Shaping a nanobody against a DUF4304 protein

How can a binder cover greasy side chains, exposed backbone and charged groups all at once, when every polar atom it buries must give up its water? That is the problem posed by this site on a DUF4304 domain-containing protein from Thermomonosporaceae, where strands, loops and helices meet. The binder is a nanobody of 125 residues.

The target sequence is: MTDAPGRGPTPYDPQRYDELTKGVATLLAQAAPAGWKRIDMKALMTVGVSDVALTVVLRDGTSPQMELPRDVIGMLGELRSMMYRPGEGTWLSMRLMMDPPGTYYTSFNNDYDPLWEPELTAGEWSADLAAFPRDDEHVPGWLRDRLQEAR

The starting nanobody is: QVQLQESGGGLVQPGGSLRLSCAASGFTFRYYYMSWVRQAPGEGREWVSYISGNGNYKYYADSVKGRFTIARDNVKNTLYLLMDSLKSDDTAVYYCARVQYPYITPDSLEGYAVWGQGTQVTVSS

Folding the sequences together gives this model.
Amino acid sequence: MTDAPGRGPTPYDPQRYDELTKGVATLLAQAAPAGWKRIDMKALMTVGVSDVALTVVLRDGTSPQMELPRDVIGMLGELRSMMYRPGEGTWLSMRLMMDPPGTYYTSFNNDYDPLWEPELTAGEWSADLAAFPRDDEHVPGWLRDRLQEAR
Amino acid sequence: QVQLQESGGGLVQPGGSLRLSCAASGFTFRYYYMSWVRQAPGEGREWVSYISGNGNYKYYADSVKGRFTIARDNVKNTLYLLMDSLKSDDTAVYYCARVQYPYITPDSLEGYAVWGQGTQVTVSS
Repeated sequence: MTDAPGRGPTPYDPQRYDELTKGVATLLAQAAPAGWKRIDMKALMTVGVSDVALTVVLRDGTSPQMELPRDVIGMLGELRSMMYRPGEGTWLSMRLMMDPPGTYYTSFNNDYDPLWEPELTAGEWSADLAAFPRDDEHVPGWLRDRLQEAR
Repeated sequence: QVQLQESGGGLVQPGGSLRLSCAASGFTFRYYYMSWVRQAPGEGREWVSYISGNGNYKYYADSVKGRFTIARDNVKNTLYLLMDSLKSDDTAVYYCARVQYPYITPDSLEGYAVWGQGTQVTVSS
């Protein structure tokens, strides 16, 4: 029923989960300037929009701009789809932090306000809940407020 | 009433330059990746370039890398394509498109839900 990753739920696959998280880390390490000591990716995502903040710190303490590999967004979309839990939705933001030579840590935010700037419209939030439904008890208060705004 | 309107096309000689504009309305422009896609006579649509919502990440088809620059102005809700070193192969209708499903590769065009009407670029000697 889902014709493409990131557009709606897919079954959880732990091997694929590992491939995707490692794959993202690998792509970020390949894109980073030589001498990096920390890569920090913060991704805010819904079905229709994404905002990725990517920070690299070099051993010399500088933080040059780093390119985001084109495939990362699609890989994160696939993760959103397989991490959906019926009635509970999927994550709204995630963070990947990485140290040399390739140790990485991920964290996922299902429930607290990811703090889009400017805030997403009710329509954009509604589209995400249509793709990744939540039972009423799993809609956080801040999200319920956004859905009720006239937009 | 999501609307995209391209402008800035025209006739130019090989080696010349043009700047295309795309005025966006009816949606929160800065949230969406935006794309340029072109269609040469008798051919299918070909992805040219796209840019992230905040403008920080820009991507180009191999055929235009180094010659074209994508940009956006999120205050004026306008997408731009600066085309330099134009070749006859660049002759096409250029479309502005909003990326609705950013998880799909831009080459496939399946992720675009809103399109402009296009602006003609003709490169001839």

All structures and outcomes here are predictions from a structural model, unverified by measurement. Residues are numbered sequentially along each chain, not by an antibody scheme. Each mutant is made from and compared with the current lead, which is at first the starting nanobody.

1. Does Y31S reduce binding to the target? Yes, it is predicted to reduce it. Tyr31, in the binder's CDR1, lies against the target's Val49, Trp116, Glu124 and the loop from Pro118 to Leu120, and hydrogen bonds to that loop's backbone. With serine, the model finds no reliable pose. Serine keeps a hydroxyl but probably lacks the reach and surface to span this patch, and Tyr31 stays.

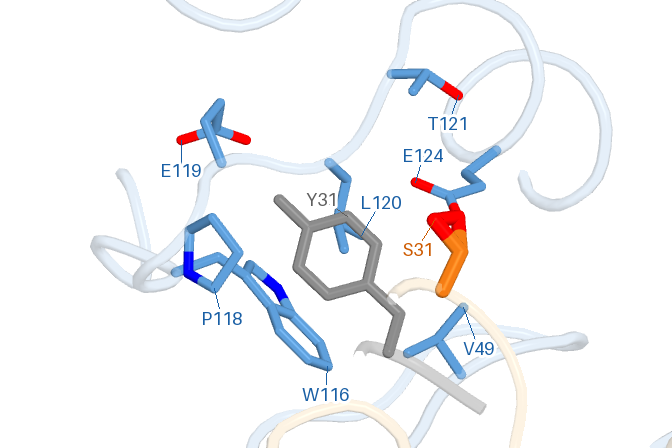
Y31S near target Val49, Trp116, Pro118 to Thr121 and Glu124, with the old side chain gray, the new one orange and target residues blue. The close-ups each come from a single predicted structure, whose polar contacts are dashed; some don't hold up in repeat predictions, and the text doesn't count them.

2. Is R30Y a favourable change for binding? No, the prediction is unfavourable. Arg30 of CDR1 rests on the target's Pro118, whereas the tyrosine mutant cannot be placed with confidence. A flexible, positive side chain may suit this acidic loop better than a rigid ring, although the modest original contact does not establish why. Arg30 is kept.

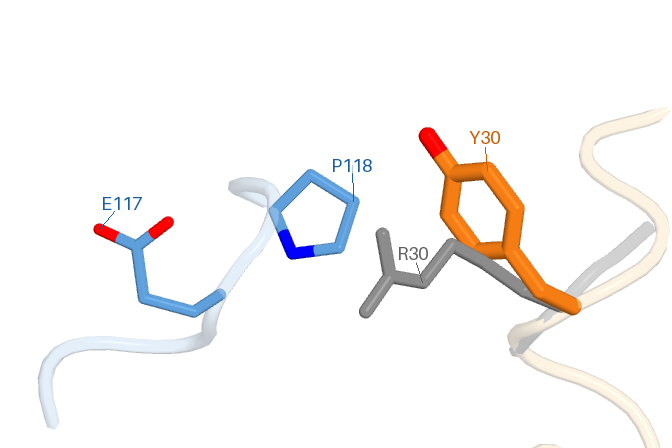
R30Y beside target Glu117 and Pro118.

3. Does binding survive Y31E intact? No, predicted binding weakens. The replacement removes the ring that covers the target's Val49 and the loop around Pro118, and no dependable pose emerges. It would also bring a negative charge near the target's Glu119 and Glu124, so repulsion may add to the loss of packing. The starting nanobody remains the current lead.

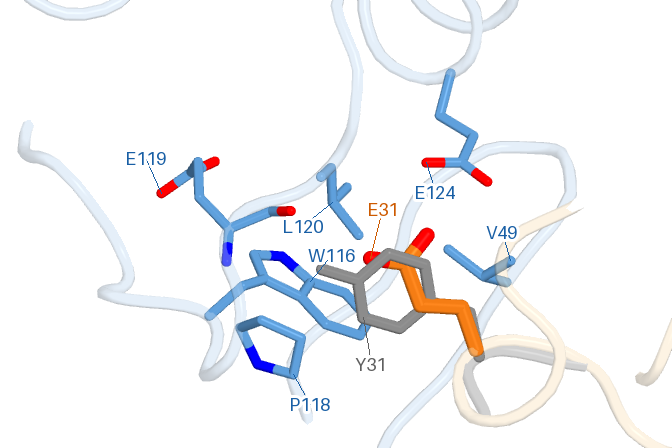
Y31E laid onto the earlier design's pose, with target Val49, Trp116, Pro118 to Leu120 and Glu124.

4. If we make Y103Q/D107E, do we lose affinity? No, we gain predicted affinity, and this mutant becomes the current lead. In CDR3, Tyr103 contacts the target's Gly6, Met45, Val47, Ile73 and Gly77 and hydrogen bonds to the Thr46 backbone. Gln103 instead bonds to the backbone of Gly6 and Val47, while still touching Gly6 and Ile73. Glu107 preserves the salt bridge that Asp107 makes with target Arg70, perhaps more comfortably given its extra length. Elsewhere, binder Ile104 gains target Arg7, and binder Tyr31 loses target Glu124. Because the replacements come together, neither can take the credit alone.

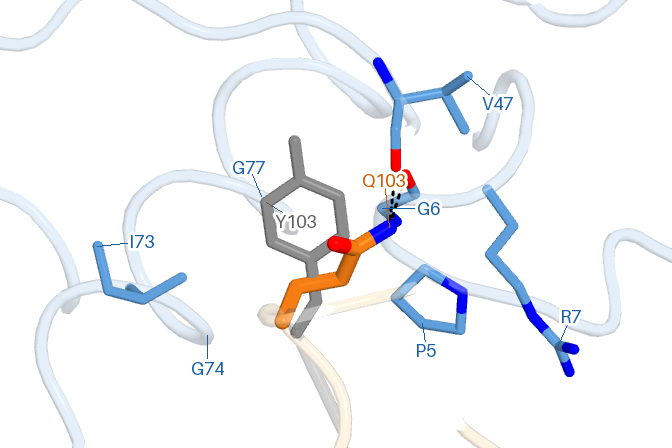
Y103Q among target Pro5 to Arg7, Val47, Ile73, Gly74 and Gly77.

5. Does Y59T reduce binding? Yes, the model predicts a large reduction. Tyr59 of CDR2 hydrogen bonds to the backbone of target Leu68 and leans against Arg70. The threonine mutant has no convincing pose and is set aside. A short, branched side chain probably cannot carry its hydroxyl as far, or offer arginine a flat face.

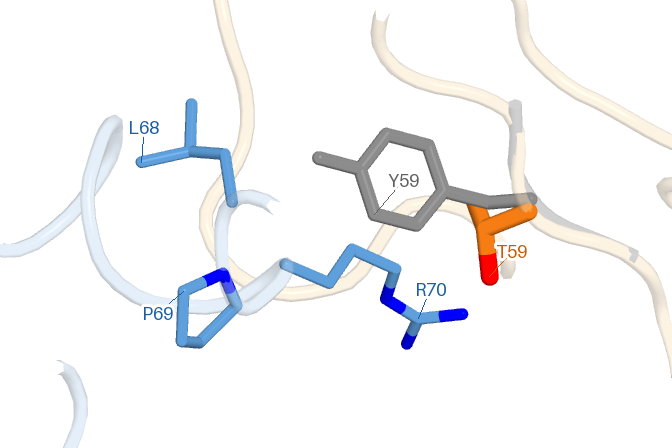
Y59T laid onto the earlier design's pose, with target Leu68, Pro69 and Arg70.

6. Would Q103L/E107D be favourable for binding? No, it is computed to be strongly unfavourable, and the docking becomes uncertain. Leucine has no amide to reproduce the hydrogen bonds from Gln103 to the target's Gly6 and Val47 backbone, while aspartate shortens the side chain that meets target Arg70. Asp107 forms that salt bridge in the starting design, which casts suspicion on leucine without isolating it. Neither replacement is kept.

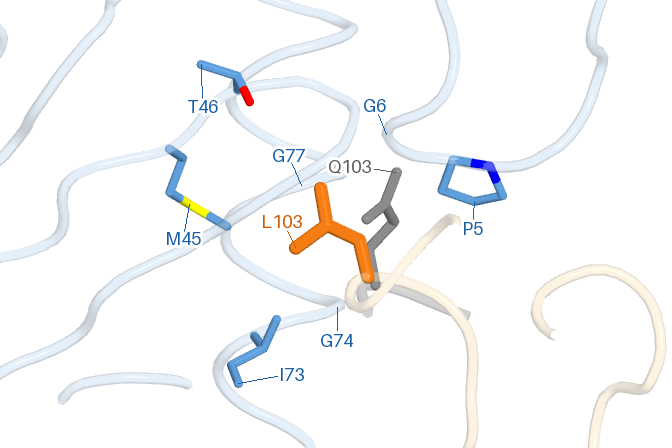
Q103L among target Pro5, Gly6, Met45, Thr46 and Ile73.

7. Does binding come through Y31R/Q103F intact? Yes, predicted binding is about the same. In the current lead, Tyr31 runs along target Trp116 to Leu120 and bonds to the Pro118 backbone. Arg31 touches Val49, Pro118 and Leu120, bonds to the backbone of Pro118 and Glu119, and adds a salt bridge to Glu124. Phe103 exchanges glutamine's hydrogen bonds for packing against target Pro5 to Arg7, Val47 and Ile73. Binder Tyr33 picks up target Ile73, while binder Tyr57 and Ile104 lose their packing against Val52 and Arg7, respectively. Gains and losses may cancel, and the current lead is unchanged.

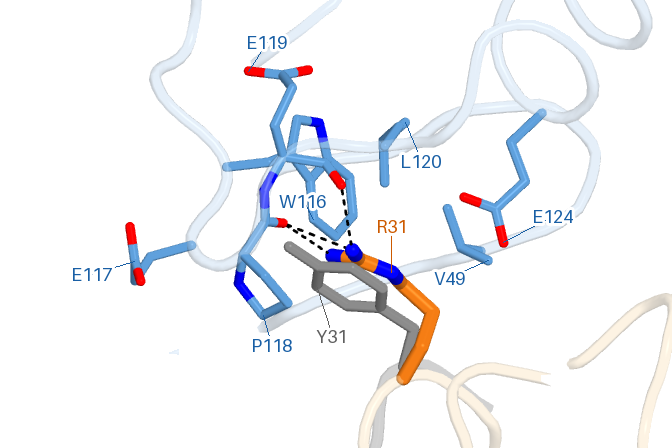
Y31R beside target Val49, Trp116 to Leu120 and Glu124.

8. If we make I104Y, do we lose affinity? Yes, predicted affinity falls sharply. Ile104 of CDR3 sits against Arg7, near the target's amino terminus, and with tyrosine the model cannot settle on a trustworthy complex. The longer, more polar aromatic side chain may fit poorly where a compact hydrocarbon is accommodated. Ile104 stays.

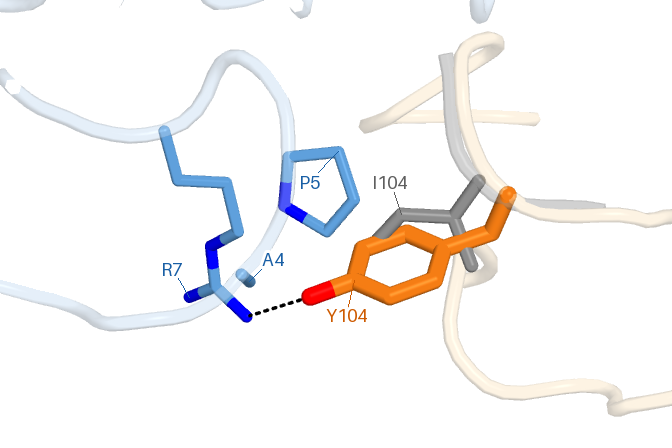
I104Y near target Ala4, Pro5 and Arg7.

9. Does P106G reduce binding to the target? Yes, modelled binding drops. Pro106 of CDR3 presses against target Arg70, whereas glycine makes no lasting contact with the target. Removing the ring takes away packing surface and may also loosen the loop just before the binder's salt-bridging Glu107. Proline is retained.

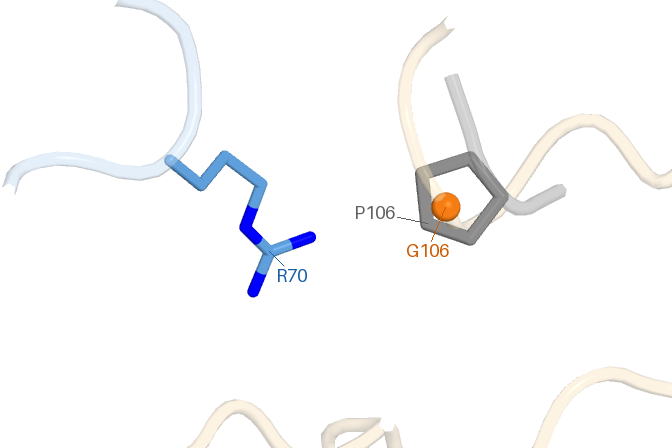
P106G beside target Arg70.

10. Can we call N54K a favourable change for binding? Yes, it is predicted to be favourable, and it joins Gln103 and Glu107 in the current lead. Before the replacement, Asn54 of CDR2 only grazes Asp51 on a target strand. Lys54 lies against that aspartate and forms a salt bridge with it, so added reach and complementary charge are the likely explanation. Binder Tyr31 also regains target Glu124 and loses Trp116.

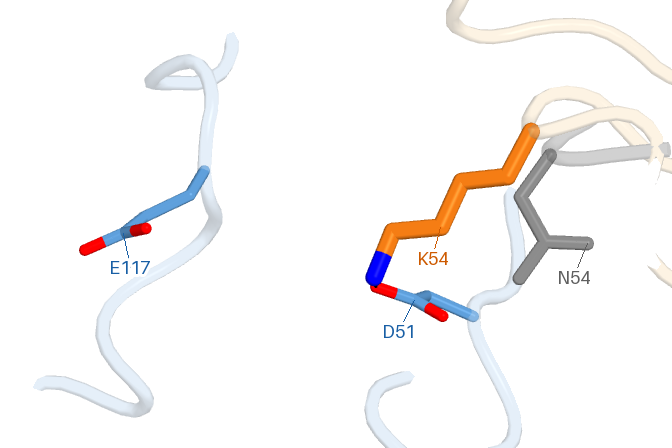
N54K with target Asp51 and Glu117.

11. Does binding survive Y59E/Q100N intact? No, it is expected to weaken greatly, and the mutant, which has no reliable pose, is dropped. Glutamate removes the binder tyrosine that engages target Leu68 and Arg70, while Gln100 of CDR3 has only a glancing contact with target Val47 and Gly48 to lose. Position 59 is the likelier cause, given the result for Y59T, but an effect of Asn100 on loop shape cannot be excluded.

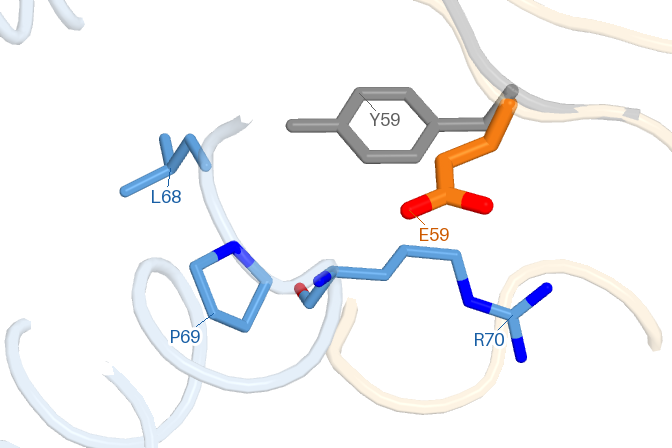
Y59E laid onto the earlier design's pose, with target Leu68, Pro69 and Arg70.

12. Do we lose affinity with Y57N/E107D? Yes, computed affinity falls steeply. Tyr57 of CDR2 hydrogen bonds to the target backbone at Val52 and Leu54 and nestles against Val52 and Leu68. Asn57 reaches only Leu68, through packing and a backbone hydrogen bond. Asp107 still pairs with target Arg70, so the visible loss is at position 57, though this pair cannot apportion the cost. The current lead stands.

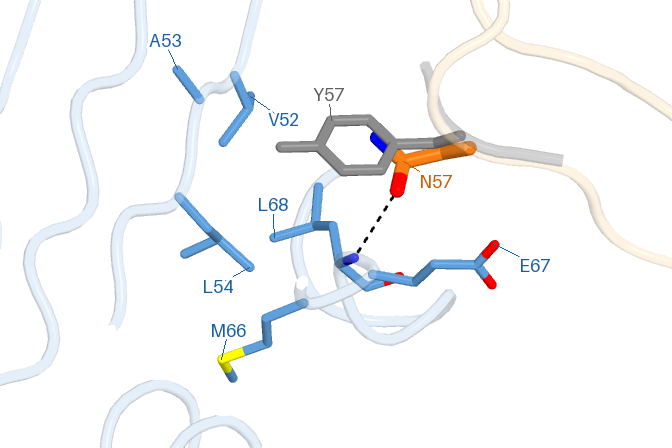
Y57N near target Val52 to Leu54 and Met66 to Leu68.

13. Does Y59R/I104G reduce binding? Yes, by a wide predicted margin, leaving no credible pose. Arginine replaces the tyrosine that bonds to the target's Leu68 backbone and would put a positive charge beside target Arg70. Glycine removes the side chain that meets target Arg7. Either could be costly, and neither is carried forward.

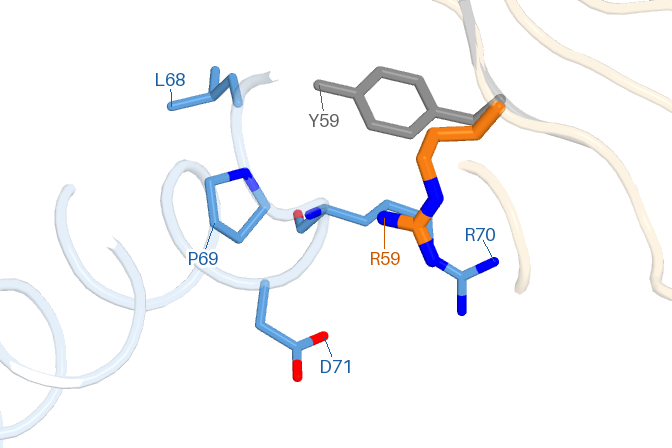
Y59R laid onto the earlier design's pose, with target Leu68 to Asp71.

14. Is Y57N on its own favourable for binding? No, it is strongly unfavourable in the model. Asn57 hydrogen bonds to the target's Leu68 backbone, but gives up tyrosine's bonds to Val52 and Leu54 and its packing against Val52 and Leu68. With binder Glu107 untouched, this replacement alone is enough for a large loss, probably because asparagine is too small to span the gap to the strand. Tyr57 stays.

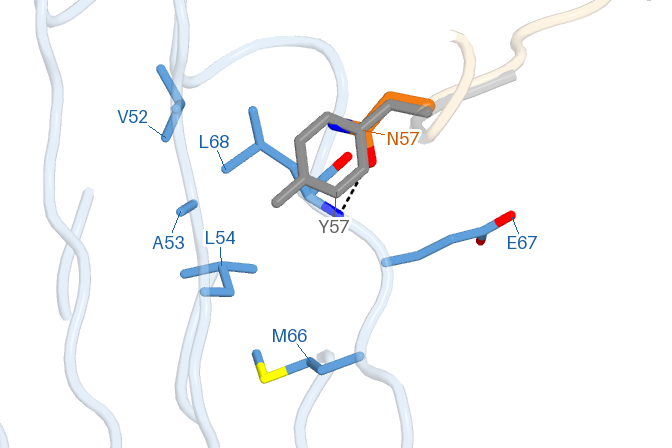
Y57N with target Val52, Ala53, Leu54 and Met66 to Leu68.

15. Does binding survive Q103Y intact? Yes, and it is predicted to improve, making this mutant the current lead. Glutamine's hydrogen bonds to target Gly6 and Val47 give way to bonds with the backbone of Thr46 and Val49. Tyr103 keeps contact with Gly6 and Ile73 and extends its packing to Met45, Val47, Ser50 and Gly77, apparently filling the space more fully. Binder Tyr33 gains target Ile73, while binder Tyr31 stops packing against Glu119. Since this restores the starting residue, the gain in mutant 4 may have come from D107E, although the backgrounds differ.

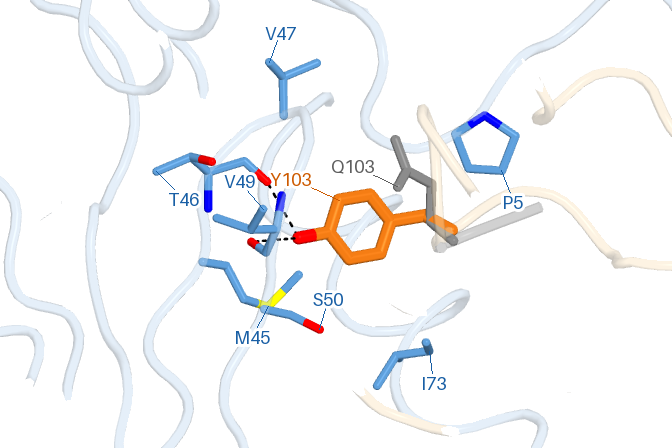
Q103Y among target Pro5, Met45 to Val47, Val49, Ser50 and Ile73.

16. If we make Y33F/Y57N, do we lose affinity? Yes, the expected loss is large. In CDR1, Phe33 touches target Ile73 just as Tyr33 does. Asn57 retains contact with target Leu68 but loses both the packing and the backbone hydrogen bond at Val52. A new contact between binder Tyr59 and target Ile73 does not compensate. Y57N could account for the result, so the effect of Y33F remains unknown, and neither is kept.

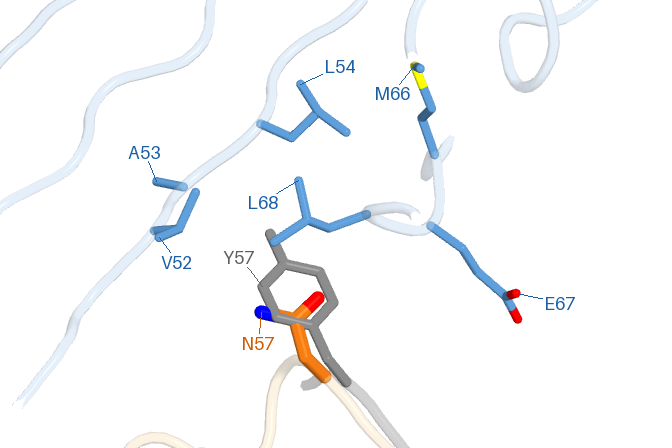
Y57N beside target Val52 to Leu54 and Met66 to Leu68.

17. Does P102L reduce binding to the target? Yes, predicted binding is greatly reduced. Pro102 of CDR3 rests on target Gly48, and leucine extends that contact to Val49, Ser50 and Ile73, while binder Tyr31 regains packing against Glu119. However, binder Tyr33 loses Ile73, and binder Tyr103 loses Ser50 and its hydrogen bond to the Val49 backbone. Leucine may crowd its neighbours or relax a loop shape that proline holds, so extra contacts at one residue need not help the whole interface. Pro102 stays.

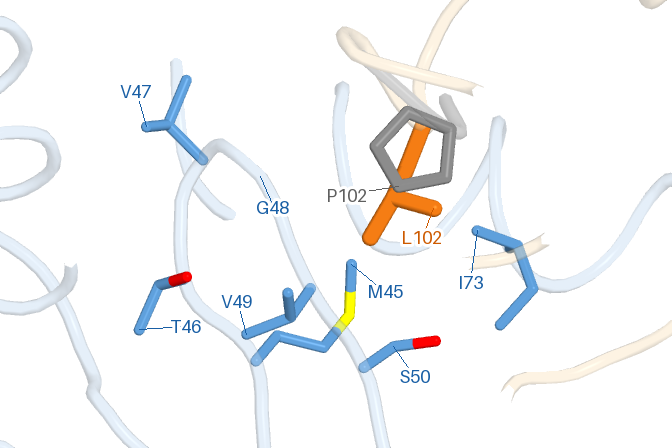
P102L with target Met45 to Ser50 and Ile73.

The best design overall is mutant 15. It differs from the start by N54K/D107E, is predicted to bind far better, and has a confidently modelled interface.

Its sequence is: QVQLQESGGGLVQPGGSLRLSCAASGFTFRYYYMSWVRQAPGEGREWVSYISGKGNYKYYADSVKGRFTIARDNVKNTLYLLMDSLKSDDTAVYYCARVQYPYITPESLEGYAVWGQGTQVTVSS

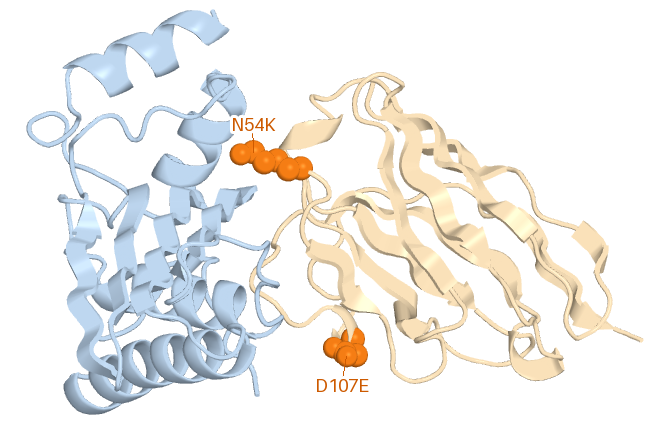
The whole final complex, with the target pale blue, the binder pale orange and the side chains changed by N54K/D107E as orange spheres.

What, then, does this target want from a binder? The predictions favour side chains that both cover nonpolar surface and hydrogen bond to exposed backbone. Binder tyrosines do this at position 31 on the target's Glu119 loop, at 57 on Val52, at 59 on Leu68 and Arg70, and at 103 between the Met45 strand and the Ile73 helix. Positions 31 and 103 allow some latitude, since arginine and phenylalanine there are tolerated together in place of tyrosine and glutamine.

The predictions also favour long, complementary charges: binder Lys54 for target Asp51, and an acid at 107 for target Arg70, probably glutamate, though that replacement is never tested alone. The binder's Trp47, Tyr50, Tyr59 and Pro106 surround the same arginine. Arg30, Ile104 and the prolines at 102 and 106 are best retained in the binder. Predicted binding suffers with serine or glutamate at 31, short polar residues at 57 or 59, tyrosine at 30 or 104, leucine at 102 and glycine at 106, so these are the replacements to avoid.